The target was the transcriptional antiterminator Rof from Campylobacterales.

Target sequence: MDKKYTPVPCAFYDEFEVAAVKGQICEIVYLENDVEKIIKSKIINLQTKDKEEFVILENNQKIRLDFIQLFNGESPKNKKYC

Starting nanobody, numbered sequentially along the chain: EVQLVESGGGLVQPGGSLTLSCAASGSSISNYFLAWYRQAPGKKRELVAGIGPLGITGLMDSVKGRFTISRDNAKNSVYLQMNSLRAEDTAVYYCTAELFSGRSPDTKEYWGQGTLVTVSS

Computed backbone of the complex, before any changes:
């Protein structure tokens, strides 16, 4: 898996930030090795490393934002760029 | 710039407890994500516990129920309470801080020099 990171729309990024600040339990559908997985967790941190953006979950799992298919039932494809 | 100094490591028997402390200086840590990493000989460094500026915590699965992370912004410090210690918890433990902020270029992170925890009979 060597997909180049594609920045997510700012409206999508803002949803992660709001949820993290508010301590919301989130449902995240994401791809891991081309397999769709689902997890419910709070977001404990948002990180940027080497121009790639990640969420860090309560179990310390790290998910790159462009692998996220749905966040609380919403697709990044339905979000506007700022 | 943040400087981090860990303390509280040592030798402990299996089933024992230790409290690690990390004192920060140079800047207030109130807006930082704080974490403890560990690295055992011959293994990759791993995130053990993290705590955000609003107190939301994360723990790796193998330490859940045994370790607790906490922060005290007034003392500019972060702590790791380690209970029911096992041989596999033997490692050098590092305190880290990174600014918890909005969307920005690469996150800057600060590391302490580490404190050794040895769990052995």
């Amino acid at each position: 898996m060597d997909k180049k990171y594609t920045p997510v729309p700012c409206a999508f990024y803002d949803e992660f930030e709001v949820a993290a600040v508010k301590g919301q339990i989130c449902e995240i559908v994401y791809l891991e090795n081309d397999v769709e997985k689902i997890i419910k967790s709070k977001i404990i941190n948002l990180q940027t490393k080497d121009k790639e953006e990640f969420v860090i979950l309560e179990n310390n799992q790290k998910i790159r934002l462009d692998f996220i298919q749905l966040f609380n039932g919403e697709s990044p494809k339905n979000k506007k760029y700022c | 710039e943040v400087q981090l100094v860990e303390s509280g490591g040592g030798l402990v028997q299996p089933g024992g407890s230790l409290t690690l402390s990390c004192a920060a200086s140079g800047s207030s840590i109130s807006n930082y994500f704080l974490a403890w990493y560990r690295q055992a000989p011959g293994k990759k460094r791993e995130l053990v516990a993290g705590i955000g500026p609003l107190g939301i915590t994360g723990l790796m699965d193998s330490v859940k129920g045994r370790f607790t992370i906490s922060r005290d912004n007034a003392k500019n410090s972060v702590y790791l309470q380690m209970n029911s210690l096992r041989a596999e918890d033997t490692a050098v433990y590092y305190c880290t801080a990174e600014l918890f902020s909005g969307r920005s270029p690469d996150t800057k992170e600060y590391w302490g020099q580490g404190t050794l925890v040895t769990v052995s009979s």

All structures and effects on binding described here were predicted by computation, not measured.

Trial 1 made the mutation G50->A in the binder's CDR2, where glycine had grazed the target's I44 and N60. With A50 in place, the target was predicted to be engaged worse than by the starting design, which remained the reference, meaning the best design so far. The variant could not be placed reliably on Rof, perhaps because even a methyl group crowded this spot.

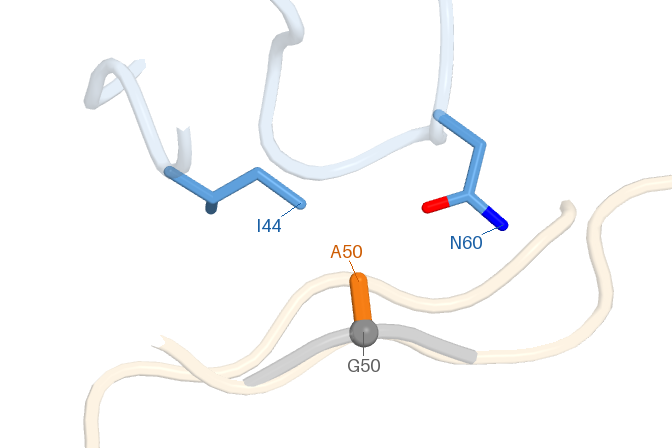
G50->A laid onto the reference pose near target I44 and N60, with the old side chain gray, the new one orange and target residues blue. Only one of the repeated predictions is pictured each time, with dashes for its possible hydrogen bonds; the text goes by what most predictions agree on, which may be fewer bonds.

Trial 2 tested R103->Y in CDR3. The arginine had formed a salt bridge with target E53, packed against it and Y13, and hydrogen-bonded to the backbone of V8. In silico, the variant's affinity declined relative to the reference. No dependable complex emerged, but the loss of the positive charge facing E53 was a plausible cause.

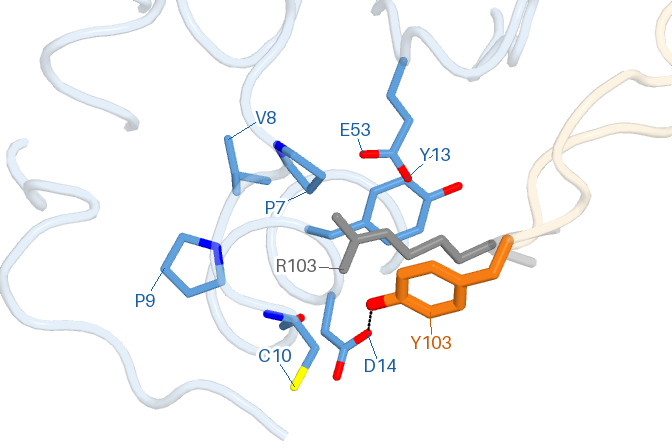
R103->Y among target residues including V8, Y13 and E53.

Trial 3 introduced G58->S in CDR2, at a glycine in faint contact with target I44, E58 and N60. With serine, predicted binding came out weaker than for the reference. The binding geometry was uncertain; glycine may have allowed a close approach or a backbone shape that suited serine less well.

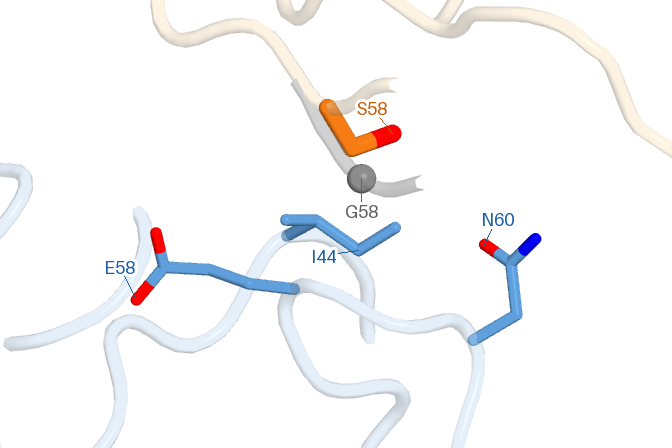
G58->S beside target I44, E58 and N60.

Trial 4, G50->Y, returned to the binder glycine that skimmed target I44 and N60. Under this mutation, computed affinity moved downward. As with alanine, no convincing pose was found, consistent with a site that had little room for a side chain.

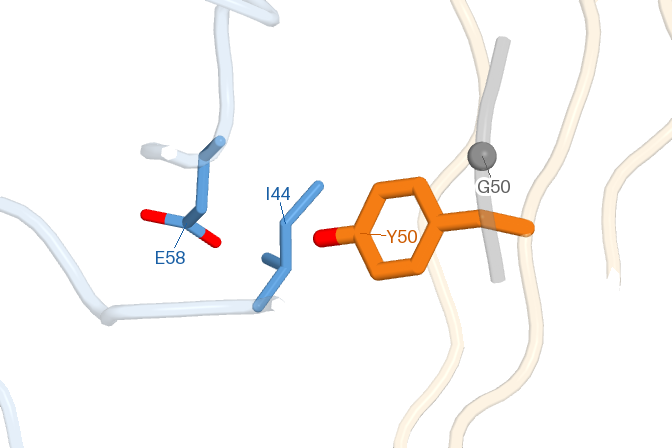
G50->Y with target I44 and E58.

Trial 5 made G52->S at another CDR2 glycine, which had only brushed target I44. With S52 in place, the target was engaged better in the model, and this variant became the reference. Serine also only brushed I44, so the contacts did not explain the gain. Being less flexible than glycine, it may have steadied the loop.

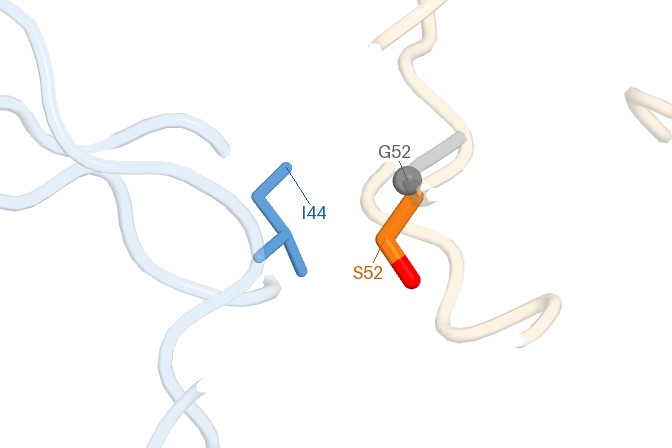
G52->S next to target I44.

Trial 6, R103->G, removed the binder side chain that reached target V8, Y13 and E53. Computed affinity fell below that of the reference. Glycine made only marginal contact with target Y13 and T48, and the missing salt bridge, hydrogen bond and packing probably accounted for the decline.

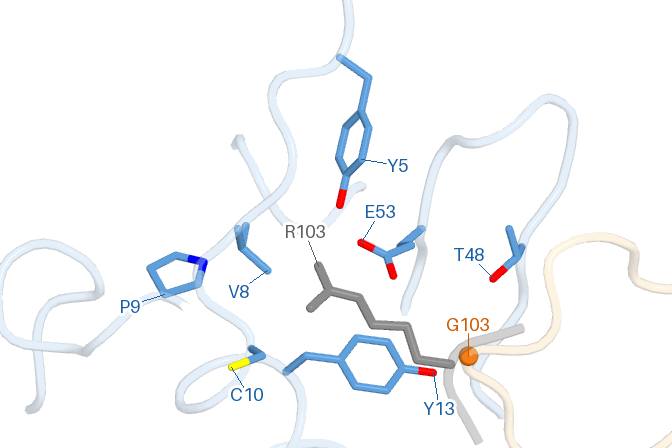
R103->G with target residues including V8, Y13, T48 and E53.

Trial 7 placed S104->R in CDR3, where the reference's serine lay just within reach of target T48. Predicted binding came out about equal, and serine was kept. R104 hydrogen-bonded to T48 through its own backbone, which required no arginine side chain, while binder D106 lost its packing against target K49. The two changes may have offset each other.

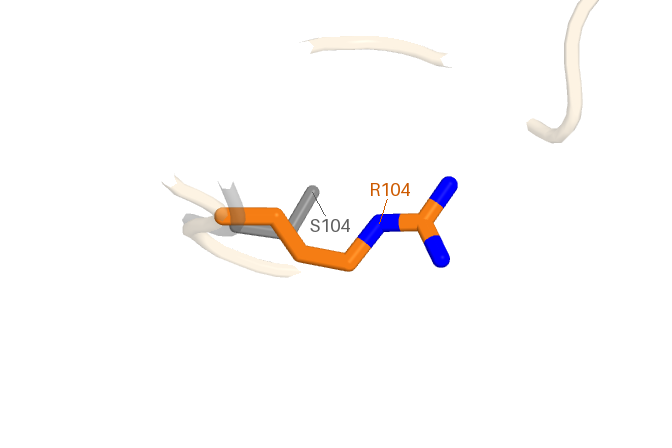
S104->R, with no target residue close enough to be drawn.

Trial 8 combined G58->V with E98->F. Binder G58 had lightly touched target I44, E58 and N60, while E98 in CDR3 had hydrogen-bonded to target N45 and Q47 and rested against Q47. Under the pair, expected affinity dropped steeply, and no reliable pose remained. Phenylalanine could not supply glutamate's hydrogen bonds and valine may have crowded its site, but their effects could not be separated.

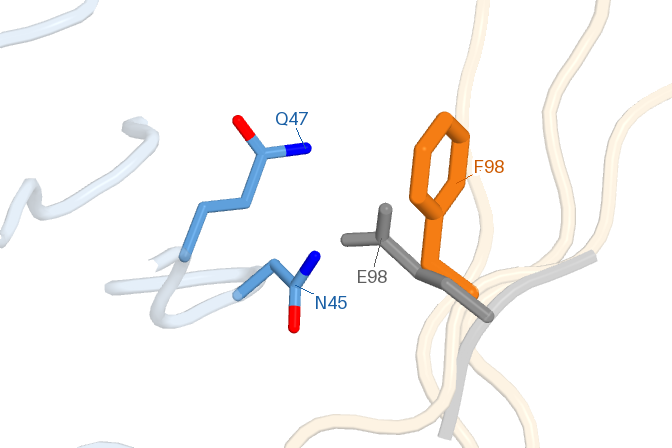
E98->F laid onto the reference pose, near target N45 and Q47.

Trial 9 made E98->Y alone, replacing the binder's hydrogen-bond partner for target N45 and Q47. With Y98 in place, predicted engagement was far worse than for the reference. The new contacts could not be assigned with confidence. Those two target amides probably favored a compact carboxylate acceptor over a bulky ring, even one bearing a hydroxyl.

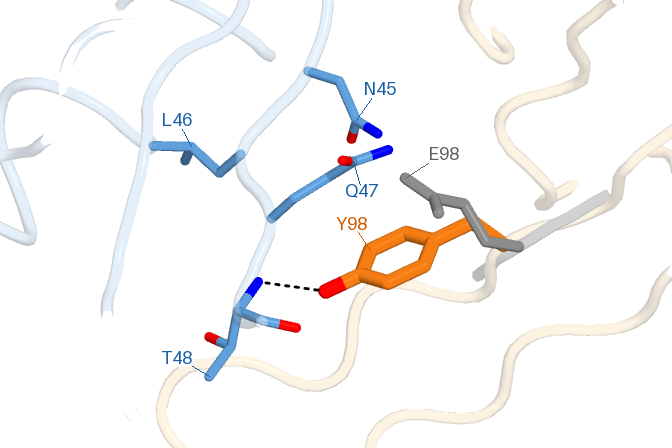
E98->Y beside target N45, L46, Q47 and T48.

Trial 10 tested P105->R at a CDR3 proline that had scarcely met target T48. In silico, affinity improved, and R105 joined S52 in the reference. Arginine was no more involved with T48 than proline had been, but the neighboring binder residue D106 now packed against it. Releasing proline's backbone constraint may have let the loop settle more favorably.

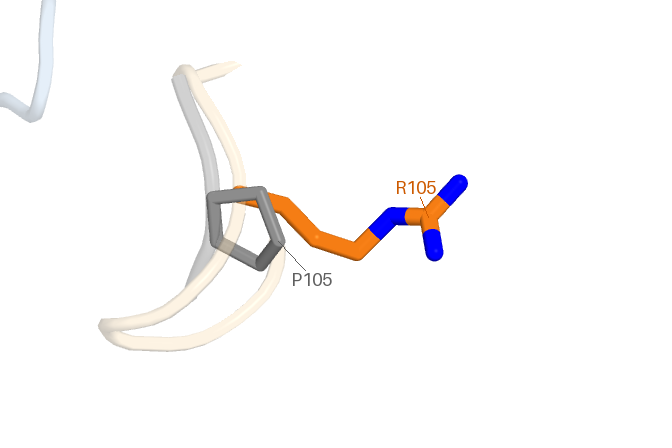
P105->R, with no target residue near enough to appear.

Trial 11, R103->N, replaced the binder arginine that paired with target E53, lay against Y13 and bonded to the V8 backbone. Modelled binding came out far weaker than for the reference. The nanobody shifted, leaving N103 in slight contact with target E17. Binder F100 gained packing against target A20, V21 and N45, while binder D106 lost its contacts with target T48, K49 and D50. Together with the tyrosine and glycine results, this suggested that arginine's reach and charge anchored the loop.

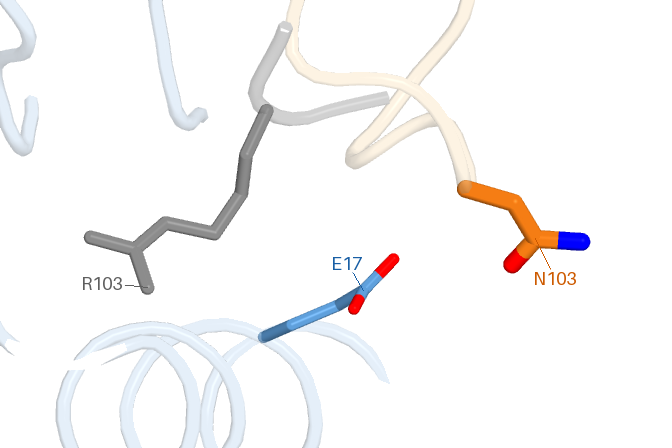
R103->N near target E17, with the old binder laid onto the new pose.

Trial 12 paired I56->Y and L59->Y in CDR2. I56 had packed against target K42 and I44, and L59 had shared a backbone-to-backbone hydrogen bond with target E58. Under these mutations, predicted affinity moved upward, and both entered the reference. Y56 lay against target G23 and hydrogen-bonded to the V21 backbone, something an isoleucine side chain could not do. Y59 kept the E58 bond and added one from its backbone to target N60. Either tyrosine, or both, could have produced the gain.

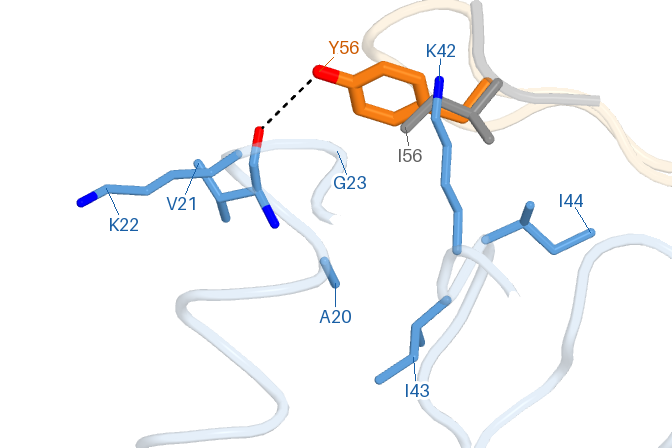
I56->Y with target residues including V21, G23, K42 and I44.

Trial 13 combined F33->T in CDR1 with S52->M in CDR2. F33 had packed against target I44 and N45, and S52 had grazed I44. With both in place, the target was predicted to be engaged far worse than by the reference, and no trustworthy pose was obtained. Lost aromatic packing, crowding by the longer methionine, or both may have been responsible.

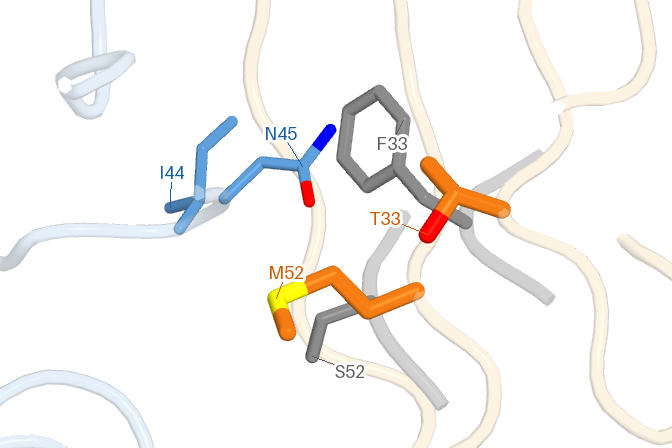
F33->T and S52->M beside target I44 and N45.

Trial 14 made G50->T at the binder glycine bordering target I44 and N60. Computed affinity declined sharply relative to the reference, and the variant had no well-defined placement. Small, aromatic and branched polar replacements had now all fared worse, suggesting that this position needed glycine's size or backbone freedom.

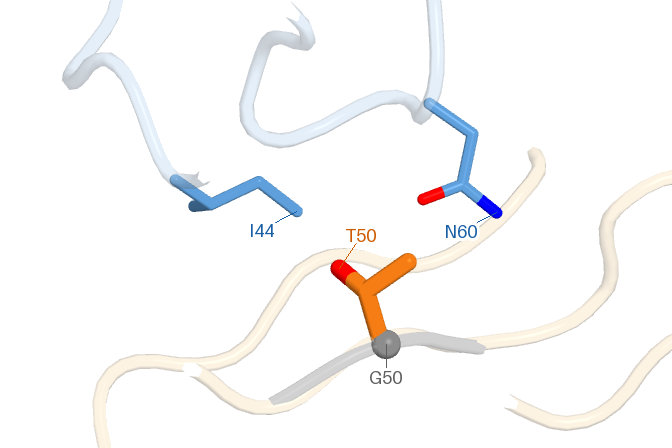
G50->T laid onto the reference pose, near target I44 and N60.

Trial 15 joined L54->T in CDR2 with D106->Q in CDR3. L54 had rested against target V21. D106 had packed against target K49 and hydrogen-bonded to the backbones of D50 and K51, close to the like charge of D50. Predicted binding came out weaker than for the reference. T54 made no consistent contact, and Q106 kept the K49 and D50 contacts but not the K51 bond. Binder Y56 also lost its bond to target V21, although binder R103 gained packing against target E53. The combined losses apparently outweighed any relief of charge repulsion.

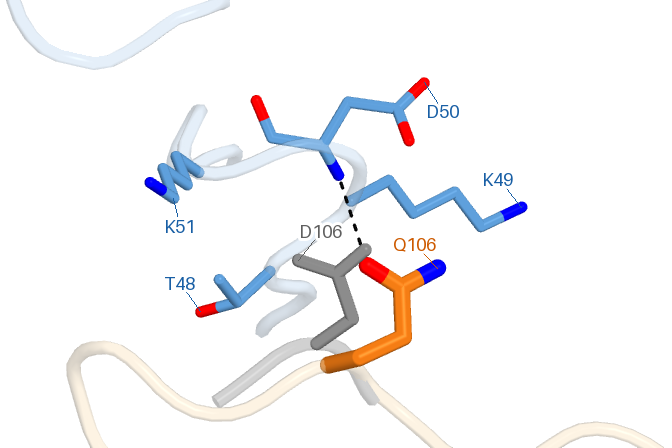
D106->Q with target T48, K49, D50 and K51.

Trial 16 combined G58->S and R105->G. Binder G58 had skimmed target I44, E58 and N60, and binder R105 had hardly reached target T48. Under the pair, expected affinity fell far below the reference. Yet S58 packed against target I44 and E58 and hydrogen-bonded to N60, so added contacts did not guarantee a better prediction. G105 stayed marginal to T48, and binder Y56 lost its bond to target V21. Serine had already been unfavorable alone in trial 3, and glycine may have loosened CDR3, but their shares here were unknown.

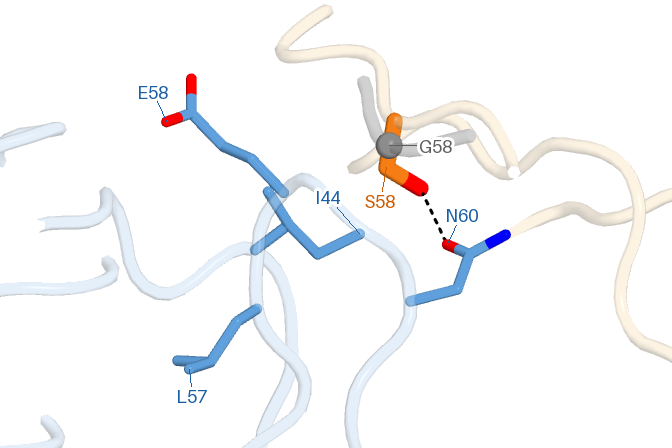
G58->S with target I44, L57, E58 and N60.

The best design overall came from trial 12 and carried G52->S, I56->Y, L59->Y and P105->R. Its predicted binding was far better than that of the starting design, and its interface was modelled with moderate confidence.

Final sequence: EVQLVESGGGLVQPGGSLTLSCAASGSSISNYFLAWYRQAPGKKRELVAGISPLGYTGYMDSVKGRFTISRDNAKNSVYLQMNSLRAEDTAVYYCTAELFSGRSRDTKEYWGQGTLVTVSS

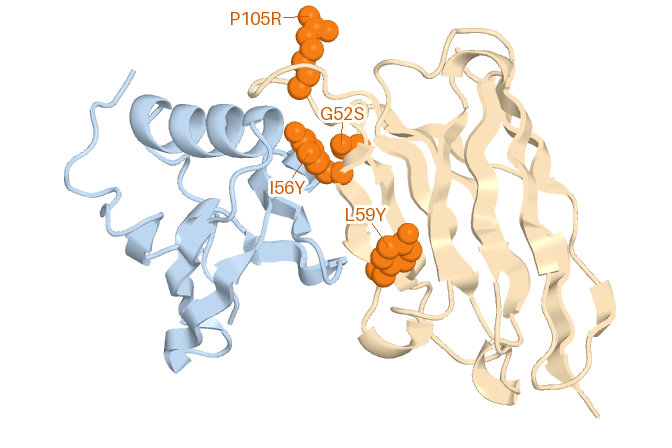
The whole final complex, with the target pale blue, the binder pale orange and the side chains that differ from the start as orange spheres.

Against Rof, the predictions favored a polar CDR3, with a long, positive R103 for target E53, Y13 and V8, and an acidic E98 for target N45 and Q47. Binder D106, T107 and E109 held the target stretch from T48 to K51, including a salt bridge from E109 to K49, although none was tested alone. Elsewhere, the favored design placed aromatic F33 against target I44 and N45, hydrophobic L54 against target V21, and the framework backbone of L47 and V48 against target N60. The predictions also preferred binder tyrosines at 56 and 59 as a pair, and serine at 52 and arginine at 105, both probably acting indirectly. They disfavored replacing binder R103, putting aromatic rings at 98, and adding side chains at G50 or G58, where sparse contact with the target did not appear to mean spare room.